Nanobody design against a Bola-like protein

A helical histidine, able both to stack against rings and to hydrogen-bond, marks the binding site on this Bola-like protein from Agaricomycetes.

Target sequence: MPVSLEALDQALRNALPISHLEIVDQSSGCGESYGVLIVSEAFEGKMTLARHRMVNELLKDQIAQMHAFSQKTLTPKQYVAQQAKEAAPQAGVWILTTSH

Starting nanobody: QLQLVESGGGLVQPGGSLRLSCAASGFDFDFYFMAWVRQPHGKGLEYIATIDYDGTEKWYSDSVKGRFTISRDNAKNTLYLQMNSLKPEDTAMYYCAKTRFGYSGRYTIDYKGQGTQVTVSS

Co-folded model of the target and the binder:
């Protein structure tokens, strides 16, 4: 039975404290390939391999029904840092000082 | 249109160094762990180095640990392998690989490029 995006979203939010979640159906016509970006404080203090194994265990029933599953696992701090890099203009343009 | 194009291979003497590059396109490069694998002539693929999606975590096979360094530049969609203290047994075709974290709890090769030849010989 295919895994719906809503079922995957619910399973993740039921299992982890989620700060941000992105789910993309990456199917090529068969309907069961997903990529997920998971932002959770539950990943703090864990190496990325441990985070990926944790997510695989939490979603084992869903992943067993998928053709392909890809994940990116970040802490909230890592996510904020990533967003700051992507949003920043060319270096030096937006320098803020504490004295302003 | 997923492509991985390796470069920087060549002929080098034992004890020498080479730097391999891999230009990636057609996928969201910084979403995935990347790897270098190699294939000596007439043999199977050997997994040699892996790097996580932002480069903070790296893994090496025992055969290259301490001599090779994997790195990535996500702004340029490029993967690198710095190879130092090269030995004749490092002679192989070297492939850049896009990986996926499999159901088995291990990273597996999802796609690899055409490769670049490294030959270590006197």
């Amino acid at each position: 039975m295919p895994v719906s995006l809503e079922a995957l979203d619910q399973a993740l939010r039921n299992a982890l404290p989620i700060s941000h979640l992105e789910i993309v159906d990456q199917s090529s016509g068969c309907g069961e390939s997903y990529g997920v970006l998971i932002v959770s404080e539950a990943f703090e203090g864990k190496m990325t391999l441990a985070r990926h194994r944790m997510v695989n265990e939490l979603l084992k029933d869903q992943i067993a029904q998928m053709h392909a599953f890809s994940q990116k696992t970040l802490t909230p701090k890592q996510y904020v840092a990533q967003q700051a890099k992507e949003a920043a203009p060319q270096a030096g343009v937006w320098i803020l000082t504490t004295s302003h | 249109q997923l492509q991985l194009v390796e470069s920087g291979g060549g002929l080098v003497q034992p004890g020498g160094s080479l730097r391999l590059s891999c230009a990636a396109s057609g996928f969201d490069f910084d979403f995935y762990f990347m790897a270098w694998v190699r294939q000596p002539h007439g043999k199977g693929l050997e997994y040699i180095a892996t790097i996580d999606y932002d480069g903070t975590e790296k893994w090496y096979s025992d055969s290259v640990k301490g001599r090779f360094t994997i790195s990535r530049d996500n702004a340029k969609n490029t993967l690198y392998l710095q190879m130092n203290s090269l030995k004749p047994e490092d002679t192989a075709m070297y492939y850049c690989a896009k990986t996926r974290f499999g159901y088995s709890g291990r990273y597996t090769i999802d796609y690899k490029g055409q490769g670049t030849q490294v030959t270590v010989s006197s």

Numbering runs sequentially along each chain, not by an antibody scheme. All structures and binding changes here are computed predictions, not observations.

The histidine, target H52, initially meets binder F33, F101 and Y107. Nearby, binder Y53 and E57 hold target T48, while binder F31 lies across the target's strands. Every edit is to the binder.

The first step, Y32->V, F33->R and Y103->T, weakens predicted affinity. The variant has no reliable pose. F33 had rested on target T48 and H52, Y103 on I63 and A64, and Y32 only grazed Q26 and S70, so lost aromatic packing is a plausible cause.

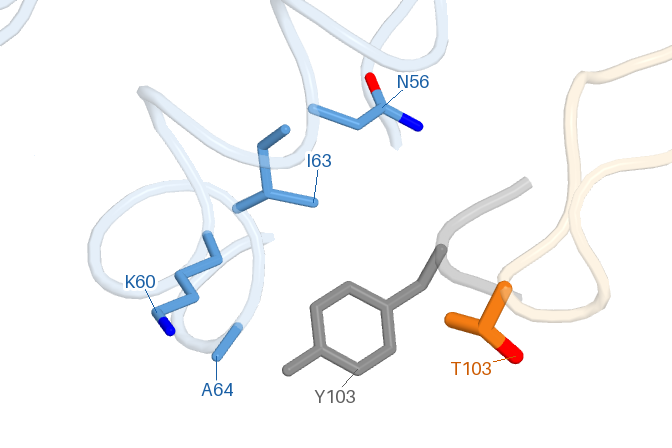
Y103->T beside target N56, K60, I63 and A64, with the old side chain gray, the new one orange and target residues blue. In every panel, a dashed line is a polar contact in that particular model; the text goes by what most predictions agree on, which may be fewer bonds.

For G102->T, G105->S and Y107->D, the call is that predicted binding is down. The glycine backbones had hydrogen-bonded to target N56 and R53, while Y107 covered L49 and bonded to H52. The new placement is uncertain, but added side chains may strain the loop, and aspartate is a poor partner for leucine.

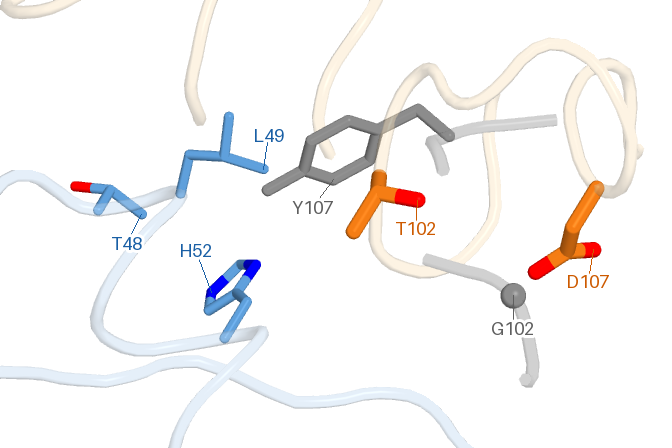
G102->T and Y107->D laid onto the earlier pose, with target T48, L49 and H52.

With F33->P, F101->R and Y107->F, the modelled hold on the target is looser. No dependable pose emerges. F101 had lain along target L49, H52, R53 and N56, where an arginine might be repelled by R53.

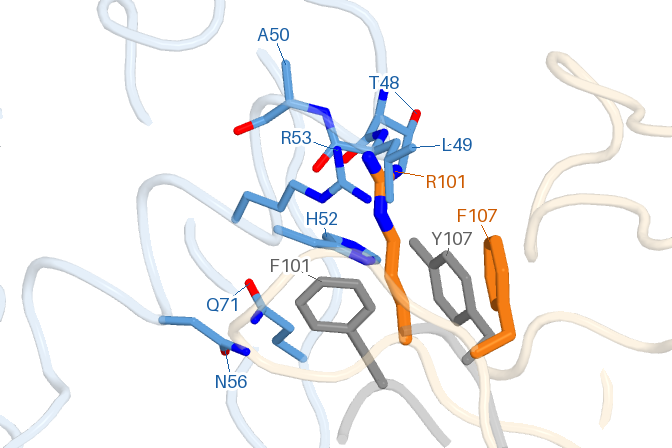
F101->R and Y107->F laid onto the earlier pose, with target L49, H52, R53 and N56.

Editing the starting design with Y103->D and Y107->F greatly improves predicted affinity. D103 sits against target N56 and I63 instead of I63 and A64. F107 keeps target L49 but gives up H52. Elsewhere, binder F33 and W59 gain target L49 and binder F31 gains L37, while binder F101 leaves N56. Better burial of L49 may explain the gain, though neither edit is isolated. Both carry forward.

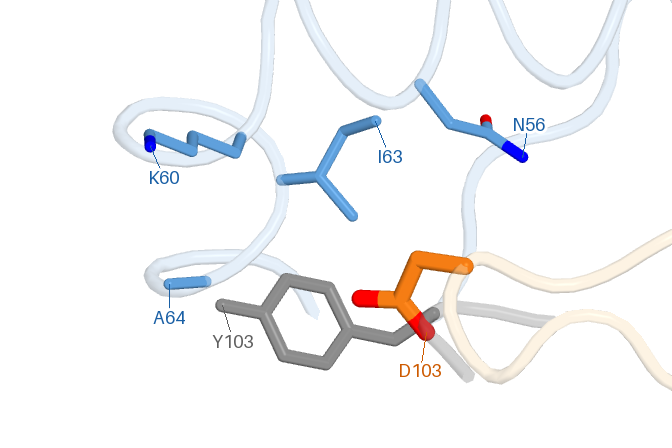
Y103->D beside target N56, K60, I63 and A64.

The call for E57->N and R100->I is that computed binding is sharply down. E57 had touched target M47 and hydrogen-bonded to both the backbone and side chain of T48, and R100 had leaned on target A68. The shorter asparagine may not reach T48, although there is no trustworthy pose to check.

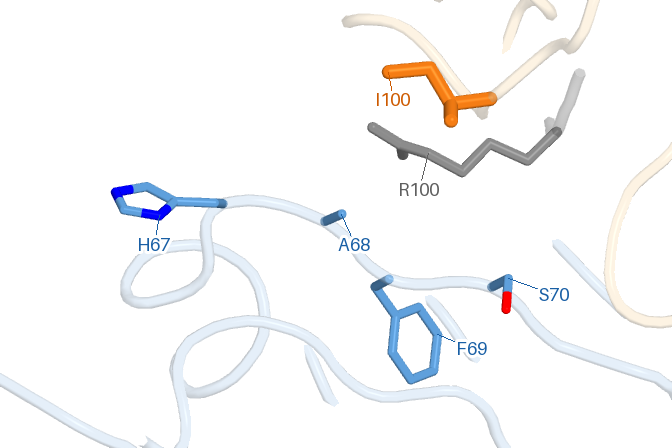
R100->I beside target H67, A68, F69 and S70.

After D52->Q and F101->Y, the predicted hold is much looser. The binder finds no convincing placement. D52 had only brushed target T48, and F101 lay against L49 and R53. Both replacements are larger, so crowding is possible.

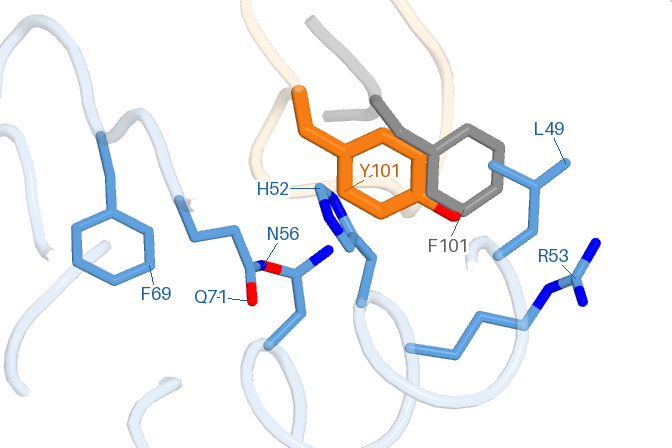
F101->Y laid onto the earlier pose, with target L49, H52, R53 and N56.

Together, T56->I, R100->Y and D103->K improve predicted affinity. Y100 lies on target F69 and S70, where arginine met A68. K103 keeps target I63, leaves N56 and hydrogen-bonds to the M66 backbone. A ring against the strand and a long donor reaching a carbonyl could both help. Binder position 56 makes no lasting contact before or after. This becomes the best design so far.

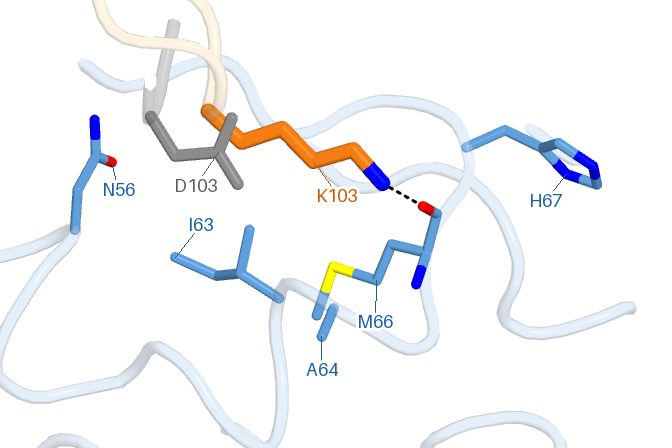
D103->K beside target N56, I63, A64, M66 and H67.

For F31->Y and W59->Y, predicted binding is far down. F31 had fitted against target G35, V36, S70, Q71 and K72, whereas Y31 meets K72 and W94 in a shifted pose. Y59 adds target M47 to L49, but binder Y100 loses F69. The strand surface may have no room for a hydroxyl.

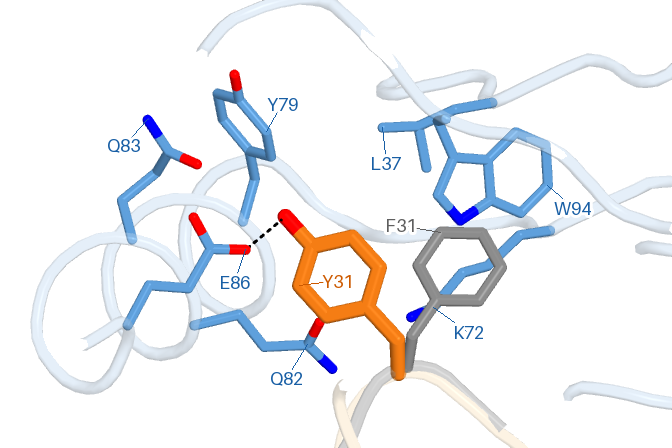
F31->Y with the old binder laid onto the new pose, near target L37, K72 and W94.

The next edits are F31->S, D54->N and G102->D, and the modelled hold is much looser. S31 merely skims target K72. N54 trades faint contact with target K72 and L74 for Q78, and D102 keeps the backbone bond to N56. Binder D52 gains packing on target T48 and binder K103 a bond to the I63 backbone, apparently too little to replace the ring.

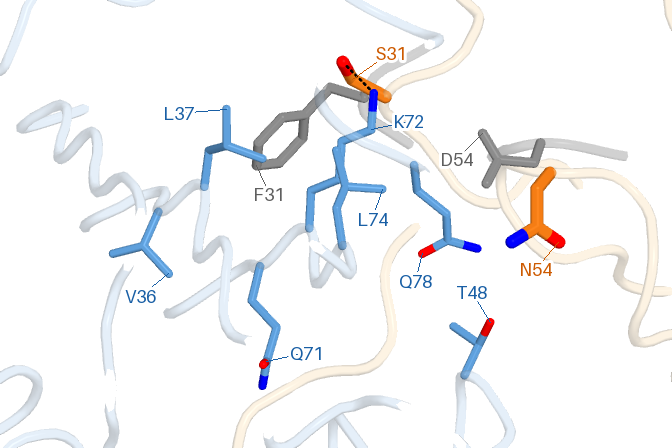
F31->S and D54->N beside target V36, Q71, K72, L74 and Q78.

Pairing E57->S with Y100->E greatly weakens predicted affinity. The pose is unresolved. Serine is probably too short to reproduce glutamate's bonds to target T48, and E100 puts a charge where a ring covered F69 and S70.

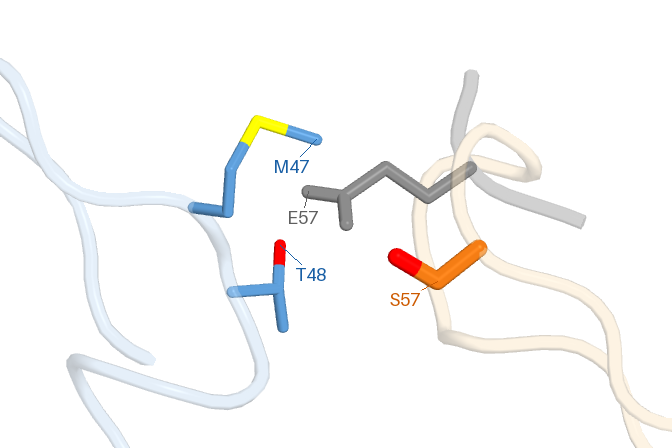
E57->S beside target M47 and T48.

The call for Y32->L and F33->V is that expected binding is steeply down. L32 loses the tyrosine's hydrogen bond to target Q26, and V33 keeps T48 but not L49 or H52. As the pose shifts, binder D30 loses its bond to target K72, and binder F31 leaves G35 and picks up Q82. The smaller side chains seem unable to keep the binder seated as before.

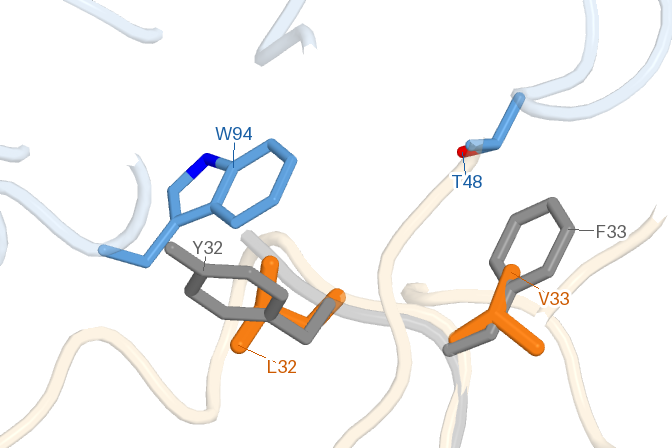
F33->V and Y32->L with the old binder laid onto the new pose, near target T48 and W94.

With F33->T, D52->Y and Y53->H, the computed hold is far looser. No clear arrangement results. D52 had hydrogen-bonded to target T48, and Y53 to H52 and T73, bridging helix and strand. Histidine may not span that gap, and the F33 ring is gone too.

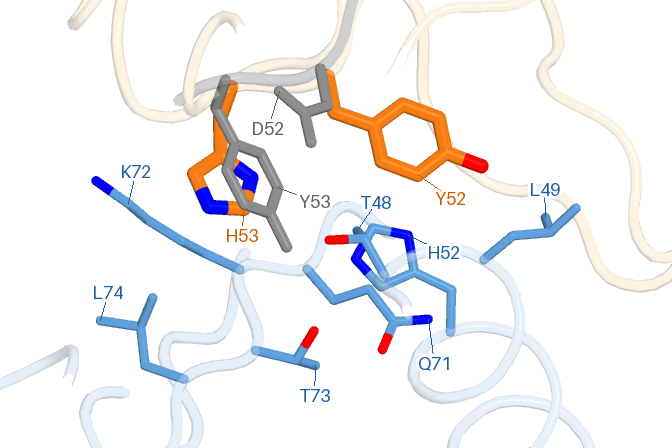
Y53->H and D52->Y beside target T48, H52, K72 and T73.

Restoring two starting residues, Y100->R and K103->Y, greatly weakens predicted affinity. R100 returns from target F69 and S70 to A68. Y103 rests on target N56 and K60, giving up I63 and the M66 bond. This suggests the pair matters, without separating their contributions.

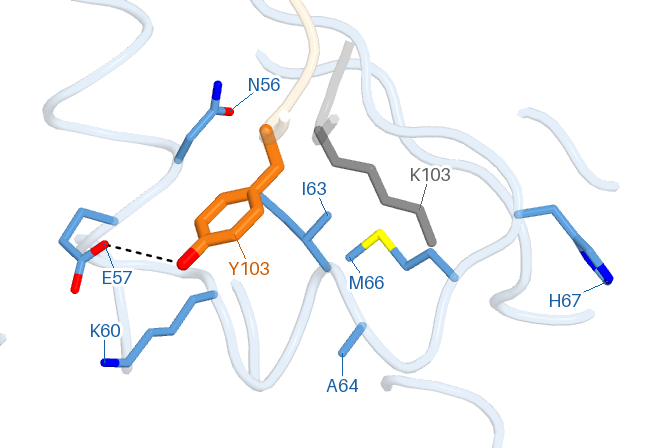
K103->Y beside target N56, K60, I63 and M66.

For F31->D, E57->L and K103->Q, modelled binding is down by a wide margin. The binder adopts a different pose, with D31 salt-bridged to target K77, L57 on A81 and K85, and Q103 lacking a stable partner. The new charge pair does not appear to compensate for the original contacts.

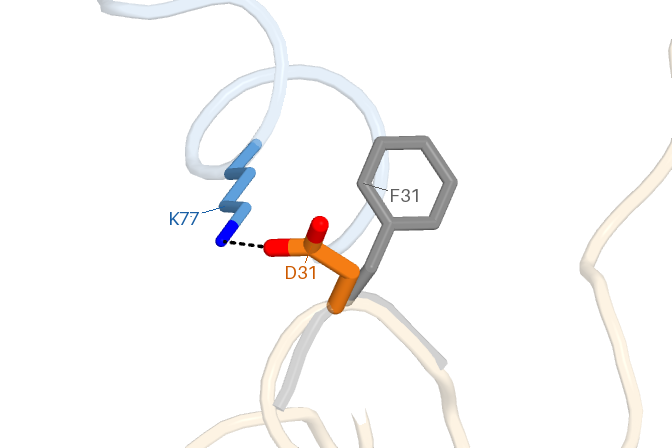
F31->D with the old binder laid onto the new pose, near target K77.

After D30->W, Y53->E and W59->T, the predicted hold is much looser. The complex cannot be placed with confidence. D30 had bonded through its backbone to target K72 while sitting near the like-charged E86. Any relief of that repulsion seems outweighed by tryptophan's bulk, or by losing the Y53 bridge and W59's cover of target L49.

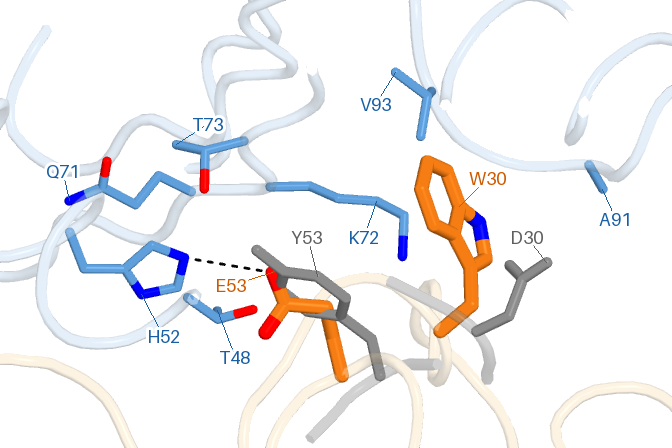
Y53->E and D30->W beside target T48, H52, K72 and T73.

Combining Y53->F, E57->T and K103->V greatly weakens predicted affinity. There is no firm pose to inspect. The edits remove the hydroxyl, carboxylate and amine suited to bonding with target H52 and T73, T48, and M66 respectively, so lost hydrogen bonds are a likely cause.

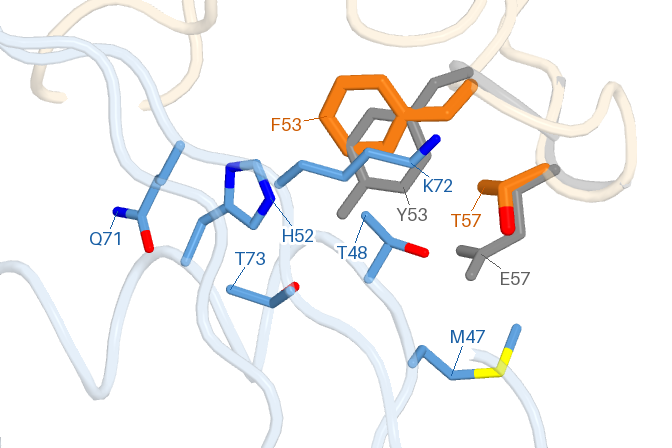
Y53->F and E57->T laid onto the earlier pose, with target M47, T48, H52 and T73.

The overall best design comes from the seventh step. It carries T56->I, R100->Y, Y103->K and Y107->F, has a confidently modelled interface, and is predicted to bind far better than the start.

Final nanobody: QLQLVESGGGLVQPGGSLRLSCAASGFDFDFYFMAWVRQPHGKGLEYIATIDYDGIEKWYSDSVKGRFTISRDNAKNTLYLQMNSLKPEDTAMYYCAKTYFGKSGRFTIDYKGQGTQVTVSS

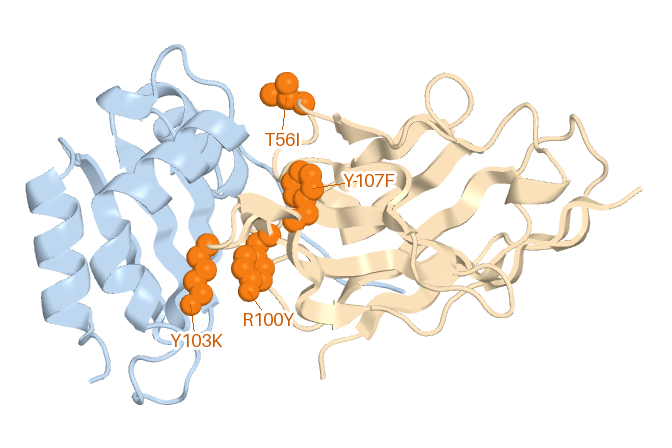
The whole final complex, with the target pale blue, the binder pale orange and side chains that differ from the start as orange spheres.

The predictions favor aromatic cover on two target surfaces. Binder F31 and Y100 lie on the strands around target S70, while binder F33, W59, F101 and F107 surround target L49 on the helix. They also favor hydrogen-bonding side chains with enough reach: binder Y53 to target H52 and T73, binder E57 to target T48, and binder K103 to the target M66 backbone. Binder G102 adds a backbone bond to target N56. Position 103 appears in improved designs as both aspartate and lysine, so it shows no simple charge requirement.

The predictions disfavor shrinking or adding polarity to the binder's rings at 31 and 33, replacing F101, and stripping the bonding groups from Y53 or E57. Even phenylalanine-to-tyrosine edits deserve caution. Because every step combines edits, these preferences at single positions remain inferences.